Substitutions in a nanobody against a Pelotomaculum DUF2007 protein

The starting design is a 124-residue nanobody (VHH) modelled against the helices and one strand of a DUF2007 domain-containing protein from an unclassified Pelotomaculum. Every structure and effect on binding here is computed, judged from a predicted interface rather than measured.

Target sequence: MNDLVTIATFLNVTEANIVKGLLESEGIQVFIYDEQAAINFVNYIGGVRLVVKKSDVERAREIIQSKPNA

Starting design: QVQLQESGGGLVQAGGSLRLSCAASEHIPNVNFYGWFRQAPGKEREFVAAIRTSDGRTYYADSVKGRFTISRDNAKRTQYLQMSSLKPEDTAVYYCAALLFSGDDELLSLAAYWGQGTQVTVSS

Backbone model:
């Protein structure tokens, strides 16, 4: 049982780490998955995914969100 | 064309203080956070501090809590980083940024404006 949810994507790990630091300052555990290595030499554009536990999704979105709380 | 420009960096002895400023050349709509980040040689750029535009709430990396204070003057389009009790490990290039999140409710993406950086060197 692993309820991990991607809440944001980035073009590079530097920007992902910045947002990770912001969320971690509020006690949210953040995982970064860098999938760009799987896209070398092809037409795909990969992303760096910022992932949190499902239980933290609403709080993480409230911190960084572009939409109001329900 | 929007430009962010940092100022106020320099050389300071440990225990000293500096105030960094970052001014935008024009208004940037829909910014979610104004922030400060830093990069020491051989390290990745890391979060230092941010202020959320919707309510003014501030966020700090653990390594700087209690020593650094971020603030924003919207009329001057300028954010500030007041740094106190500086340590040699605070030595880095400091970058300001404006962060914009967009996308649907389930997945957001980031757009960012960055300054060119200002050097802060803390000697022992």
């Amino acid at each position: 049982m692993n309820d991990l949810v991607t809440i944001a994507t980035f073009l590079n790990v530097t920007e992902a780490n910045i947002v990770k630091g912001l969320l971690e300052s509020e006690g949210i555990q953040v995982f970064i998955y860098d999938e760009q290595a799987a896209i070398n030499f092809v037409n795909y554009i990969g992303g760096v995914r910022l992932v949190v536990k499902k239980s933290d999704v609403e709080r993480a979105r409230e911190i960084i969100q572009s939409k109001p709380n329900a | 064309q929007v430009q962010l420009q940092e100022s106020g960096g320099g050389l300071v002895q440990a225990g000293g203080s500096l105030r960094l400023s970052c001014a935008a050349s024009e208004h940037i709509p829909n910014v979610n956070f104004y922030g400060w980040f830093r990069q020491a040689p051989g390290k990745e750029r890391e979060f230092v501090a941010a202020i959320r535009t919707s309510d003014g709430r501030t966020y700090y990396a653990d390594s700087v809590k209690g020593r650094f204070t971020i603030s924003r003057d919207n009329a001057k389009r300028t954010q500030y980083l007041q740094m106190s009790s500086l340590k040699p490990e605070d030595t880095a290039v400091y970058y300001c940024a404006a962060l914009l999140f967009s996308g649907d409710d389930e997945l957001l993406s980031l757009a960012a404006y960055w300054g060119q950086g200002t050097q802060v060197t803390v000697s022992s």

Numbering is sequential along each chain, with no antibody scheme, and residues belong to the binder unless marked as the target's. Phe33, Phe47 and Tyr59 gather around target Leu22, Phe37 and Trp114 cover target Ile18, and Phe101 meets target Val19. In CDR3, Leu107, Leu108 and Leu110 lie along the target strand from Ala8 to Phe10. Arg52 hydrogen-bonds to the backbone of target Glu62 and Ile63, and Arg57 forms a salt bridge with target Glu26. Each round is compared with the parent sequence, the best design up to that point.

Problem 1. What does L110F+A111Y do to the starting design?

Solution. Predicted binding is improved, and both substitutions enter the parent sequence. In CDR3, Phe110 keeps leucine's contacts with target Phe10 and Glu15, reaches target Val19 and adds a backbone hydrogen bond with target Thr9. Trp114 gains a bond to target Glu15, while Lys65 loses one to target Ser25. The ring probably fills the space between strand and helix better, though Tyr111, without a steady contact, could contribute indirectly.

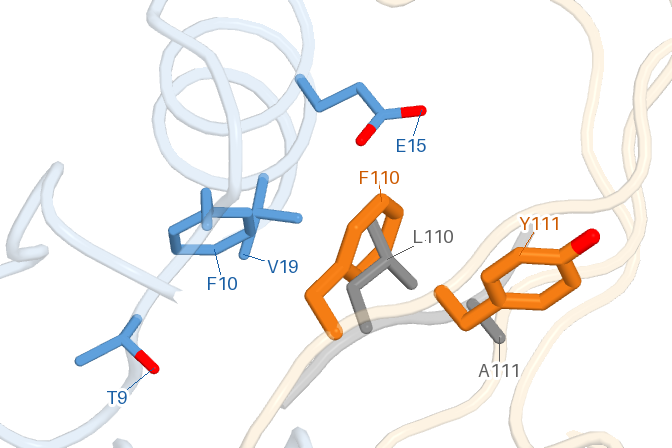
L110F+A111Y near target Thr9, Phe10, Glu15 and Val19, with old side chains gray, new ones orange and target residues blue. These views use one predicted model apiece and draw its polar contacts as dashes; the text counts only contacts that most of the models share.

Problem 2. How does L107I+L108V fare in the same loop?

Solution. The pair is computed to be favorable and is carried forward. Ile107 stays against target Thr6, Ile7 and Ala8 but leaves target Thr9. Val108 gives up target Ile64 while retaining backbone bonds with target Ile7 and Thr9. The contacts do not explain the gain; perhaps these beta-branched residues favor the extended shape needed for strand pairing.

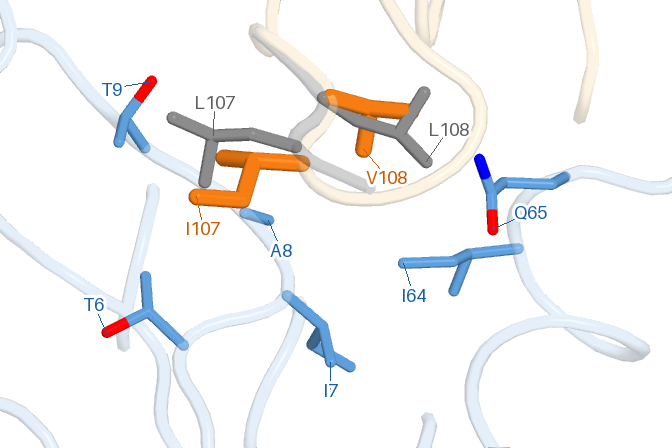
L107I+L108V beside target Thr6 to Thr9, Ile64 and Gln65.

Problem 3. What follows from P29S+N30G+L99I?

Solution. Predicted binding is reduced. In CDR1, Gly30 loses asparagine's faint contact with target Pro68, while positions 29 and 99 have no steady partner before or after. So small a change in contacts leaves the cause unclear.

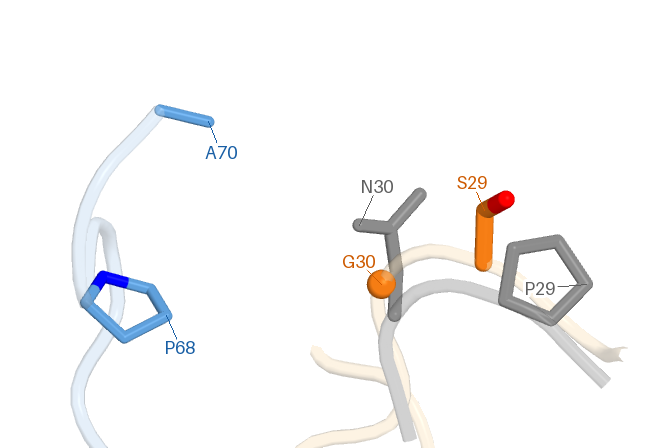
P29S+N30G with target Pro68 and Ala70.

Problem 4. How does R57K+L99I compare with the parent sequence?

Solution. It is computed to be unfavorable. Lys57 in CDR2 preserves the salt bridge to target Glu26, and Ile99 in CDR3 still has no steady contact. The contacts offer no explanation, although L99I is shared with the previous round.

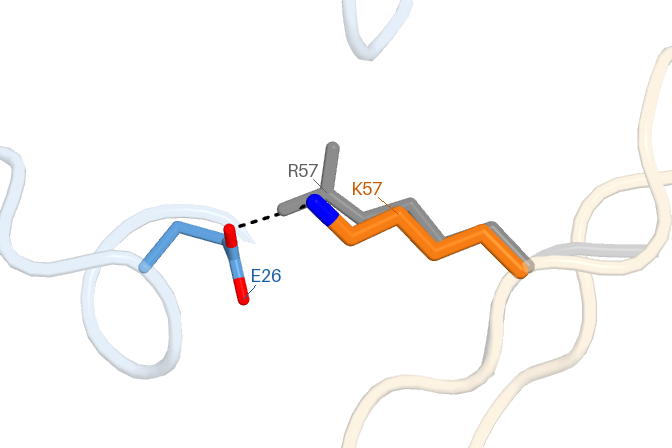
R57K with target Glu26.

Problem 5. What is the effect of A50F+T53V in CDR2?

Solution. Predicted binding is greatly reduced. Ala50 only grazes target Leu22, whereas Phe50 presses against target Ile18 and Leu22. Val53 loses threonine's hydrogen bonds to target Asn69, and the bond from Trp114 to target Glu15 disappears. Crowding of an already covered patch, lost polar contacts or both may be responsible.

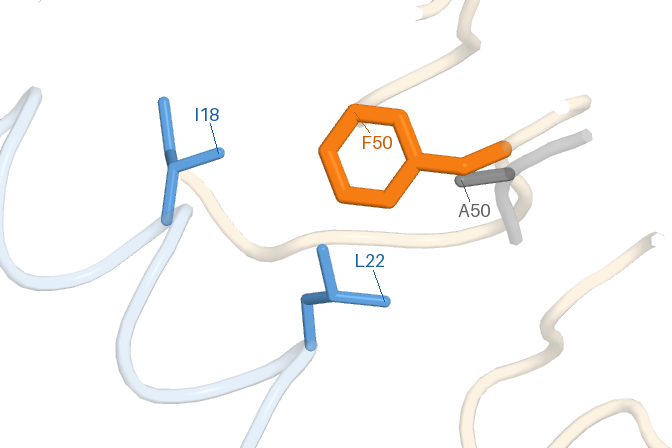
A50F with target Ile18 and Leu22.

Problem 6. What happens with N30V+F101W?

Solution. The computed effect is strongly unfavorable. Val30 brushes target Pro68 as asparagine does. In CDR3, Phe101 rests on target Val19 and Ile64, but Trp101 meets target Gln65 instead, and Asp105 loses its backbone bond to that residue. Tryptophan may fit this hydrophobic site less well than phenylalanine.

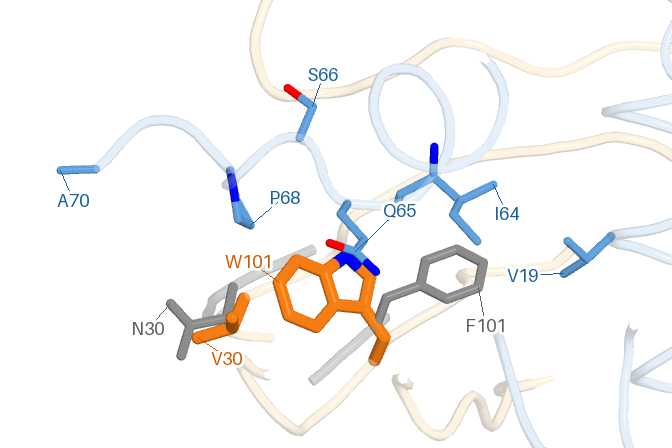
N30V+F101W with target Val19, Ile64, Gln65 and Pro68.

Problem 7. What does E106A+F110H do in CDR3?

Solution. It sharply reduces predicted binding. Ala106 keeps the backbone bond to target Arg61. His110 gains a hydrogen bond to target Glu15 but loses target Val19 and the backbone pairing with target Thr9, while Ile107 and Val108 leave target Ala8. A smaller, polar ring seems to anchor the strand poorly.

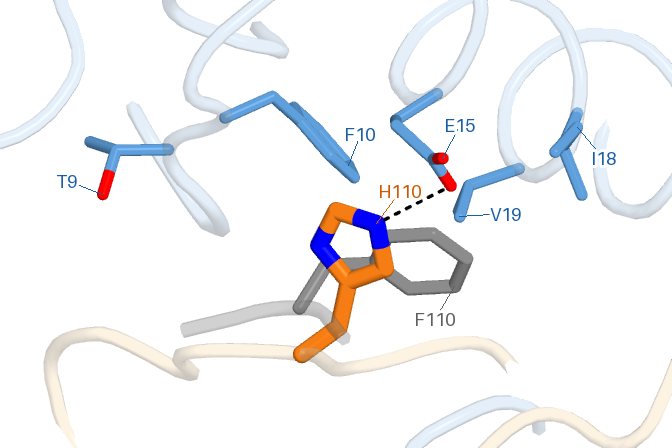
F110H with target Thr9, Phe10, Glu15 and Val19.

Problem 8. How does R52T+E106A fare?

Solution. Predicted binding is greatly reduced. In the parent sequence, Arg52 of CDR2 bonds to the backbone of target Glu62 and Ile63, pairs with that glutamate's charge and lies against target Ser66. Short, neutral threonine does none of this. Ala106 again keeps its backbone bond, so losing arginine is the likelier cause, though neither substitution is tested alone.

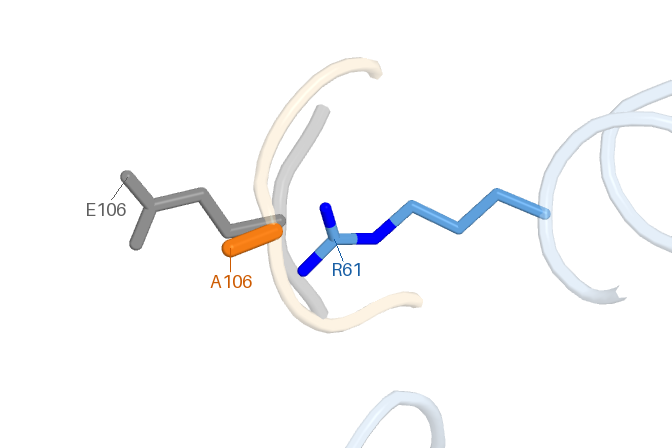
E106A with target Arg61.

Problem 9. What comes of V31N+R52H?

Solution. This pair is computed to be strongly unfavorable. His52 still touches target Ser66 but lacks arginine's salt bridge and hydrogen bonds. Asn31 in CDR1 grazes target Pro68 and no longer target Asn69. Arginine's reach and charge appear well suited to the end of this target helix.

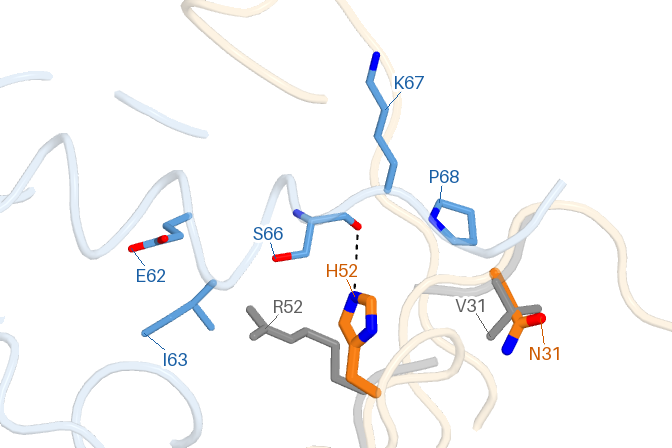
V31N+R52H with target Glu62, Ile63, Ser66 and Pro68.

Problem 10. What is the result of N32F+F33W+F110Y?

Solution. Predicted binding is greatly reduced, and the binder cannot be placed reliably, so its new contacts are unknown. In the parent sequence, Asn32 bonds to the backbone of target Ser66, Phe33 sits among target Leu22, Ile63 and Ile64, and Phe110 adjoins the target strand. Enlarging all three may overfill the interface.

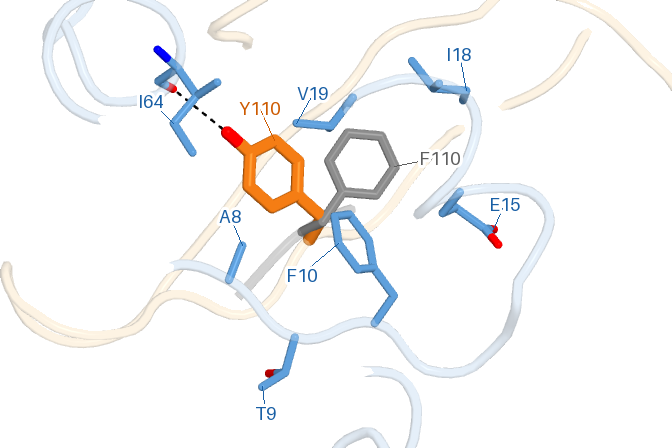
F110Y with target Thr9, Phe10, Glu15 and Val19.

Problem 11. How does T53S+L99I+D104F compare?

Solution. The combination is computed to be unfavorable. Ser53 keeps its own backbone bond to target Asn69 but loses threonine's bond to that residue's backbone. Ile99 skims target Ile18, and Phe104 in CDR3 loses aspartate's light touch on target Gln65. Any of the three could be responsible.

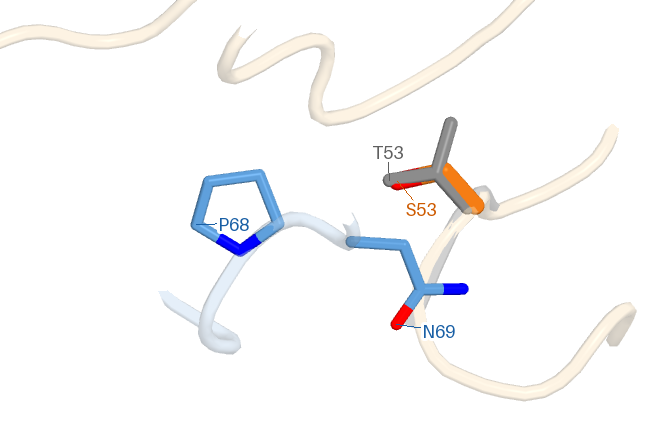
T53S with target Pro68 and Asn69.

Problem 12. What does D105S+I107Y+V108G do in CDR3?

Solution. Predicted binding is steeply reduced. Ser105 loses the backbone bond to target Gln65, and Tyr107 trades target Ala8 for target Thr9. Gly108 still bonds to target Thr9 but loses valine's packing and its pairing with target Ile7. Despite some new contacts elsewhere, the Arg52 salt bridge also goes. Flexible glycine may loosen the strand and shift the binder.

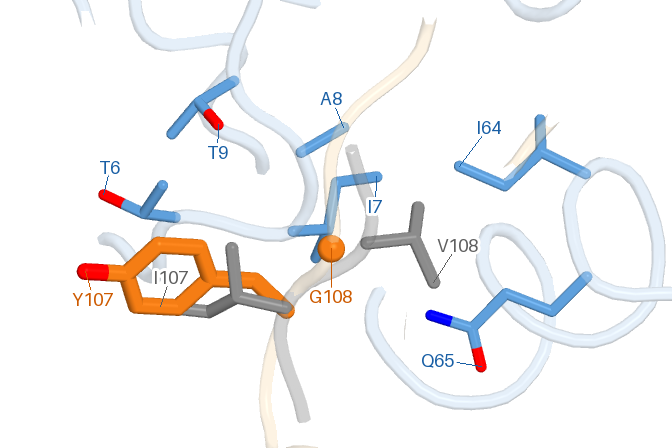
I107Y+V108G with target Thr6 to Thr9, Ile64 and Gln65.

Problem 13. What follows from P29S+N30G+S102R?

Solution. Predicted binding is improved, and all three join the parent sequence. CDR1 now engages the target's tail: the backbones of Ile28, Gly30 and Val31 bond to target Asn69, and His27 bonds to target Ala70. Thr53 and Ser54 give up bonds to the tail, Ser29 merely brushes it, and Arg102 has no steady contact. Replacing proline and adding glycine may let the loop reshape. The same pair is unfavorable in round 3, so L99I may hurt, S102R may help, or both.

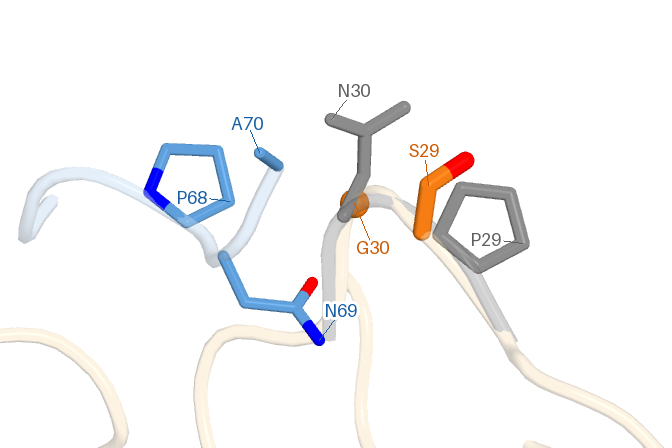
P29S+N30G with target Pro68, Asn69 and Ala70.

Problem 14. What is the effect of I28R+F33L+Y59F?

Solution. It is computed to be strongly unfavorable. Leu33 keeps target Leu22 but no longer reaches target Ile63 and Ile64, while Arg28, Gly30 and Val31 lose bonds to target Asn69. Phe59 in CDR2 preserves tyrosine's contacts, which suggests that the CDR1 substitutions cost more.

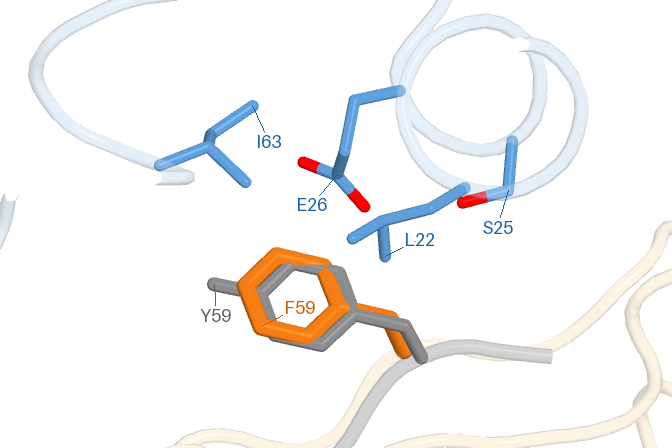
Y59F with target Leu22, Glu26 and Ile63.

Problem 15. How does Y59A+F101L fare?

Solution. Predicted binding is greatly reduced. Ala59 retains target Leu22 but loses target Glu26 and Ile63. Leu101, like tryptophan earlier, leaves target Val19 and Ile64 for target Gln65, and CDR1 loses bonds to the tail. Both original rings probably supply a shape that the smaller side chains cannot.

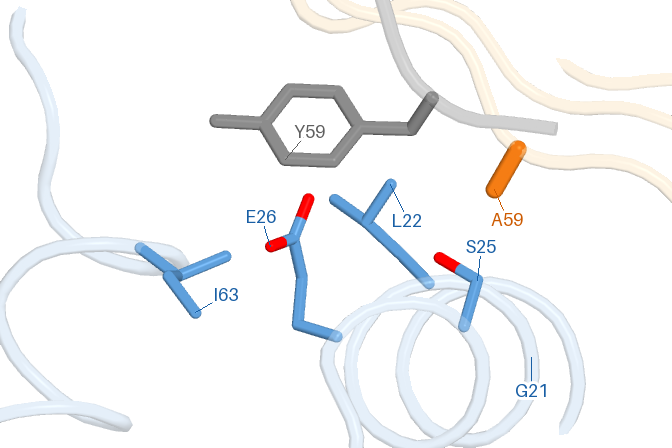
Y59A with target Leu22, Glu26 and Ile63.

Problem 16. What happens with G30V+N32A in CDR1?

Solution. The computed outcome is strongly unfavorable. Val30 loses glycine's bonds to target Asn69, and Ala32 lacks the amide that bonds to target Ser66. His27, Ile28 and Val31 also lose bonds to the tail, suggesting that the whole loop is disturbed.

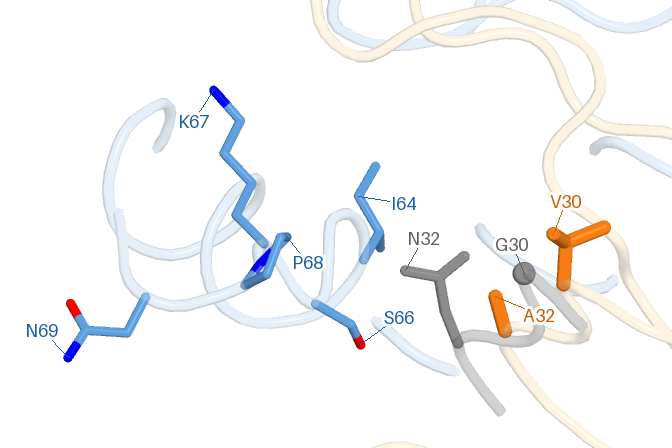
G30V+N32A with target Ser66, Pro68 and Asn69.

Problem 17. What comes of G30M+Y59F?

Solution. Predicted binding is reduced. Met30 leans on target Pro68, but positions 28, 30 and 31 lose backbone bonds to target Asn69. Phe59 again sits as tyrosine does. The added packing seems not to repay the lost bonds, though the missing hydroxyl could also matter.

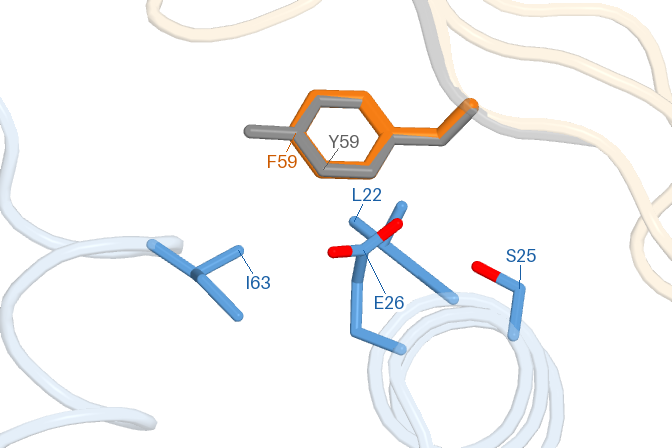
Y59F with target Leu22, Ser25, Glu26 and Ile63.

Problem 18. What does H27M+S29N+F110N do?

Solution. It greatly reduces predicted binding. Met27 loses histidine's bond to target Ala70 and, like Asn29, only grazes it, while Ile28 and Gly30 release target Asn69. Of phenylalanine's partners, Asn110 keeps only target Phe10. As with histidine, a polar residue seems ill suited to position 110, but CDR1 may share the blame.

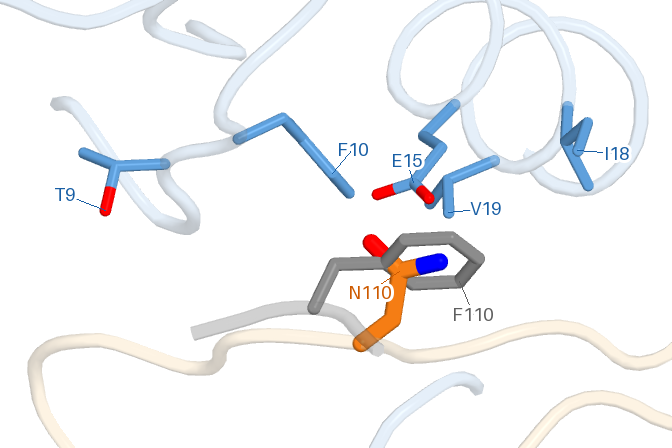
F110N with target Thr9, Phe10, Glu15 and Val19.

Problem 19. How does G30S+R52Q+S54N compare?

Solution. It is computed to be unfavorable. Ser30 keeps the backbone bonds to target Asn69, and Asn54 stays against target Lys67. Gln52 touches target Ser66 but loses the salt bridge and hydrogen bonds at target Glu62 and Ile63, the likeliest cause given the other replacements of Arg52.

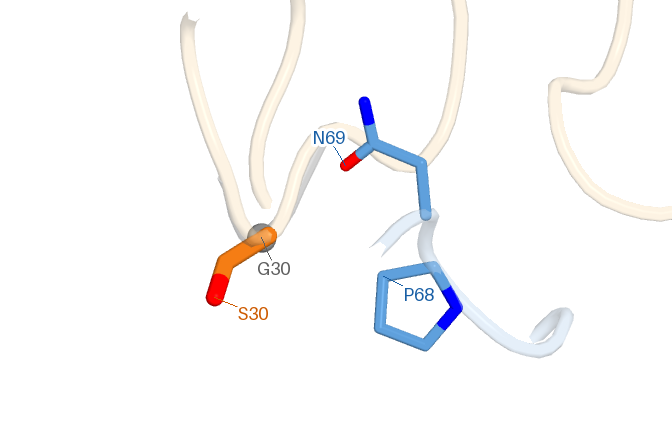
G30S with target Pro68 and Asn69.

The best design comes from round 13 and carries P29S+N30G+S102R+L107I+L108V+L110F+A111Y. Its predicted binding is greatly improved over the start, and its interface is modelled with confidence.

Final design: QVQLQESGGGLVQAGGSLRLSCAASEHISGVNFYGWFRQAPGKEREFVAAIRTSDGRTYYADSVKGRFTISRDNAKRTQYLQMSSLKPEDTAVYYCAALLFRGDDEIVSFYAYWGQGTQVTVSS

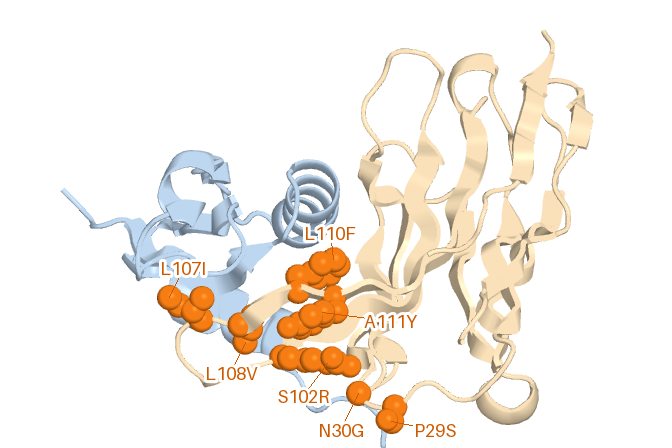
The whole final complex, with the target pale blue, the binder pale orange and side chains that differ from the start as orange spheres.

The predictions favor a binder that covers the target's hydrophobic helical face with aromatic rings: Phe33, Phe47 and Tyr59 around target Leu22, Phe37 and Trp114 on target Ile18, and Phe101 across target Val19 and Ile64. Along the target strand they favor backbone pairing by CDR3, with beta-branched Ile107 and Val108 followed by phenylalanine at 110. At the rim, they favor arginines at 52 and 57 facing target Glu62 and Glu26. For the target's tail, they favor Asn32 and a small residue at 30, where glycine and serine can both support backbone bonds to target Asn69.

Because the substitutions come in groups, individual warnings are inferences. The predictions argue against polar residues at 110, shorter side chains at 52, resizing Phe33 or Phe101, removing the ring at 59, bulk at 30 or 50, glycine at 108 and possibly isoleucine at 99.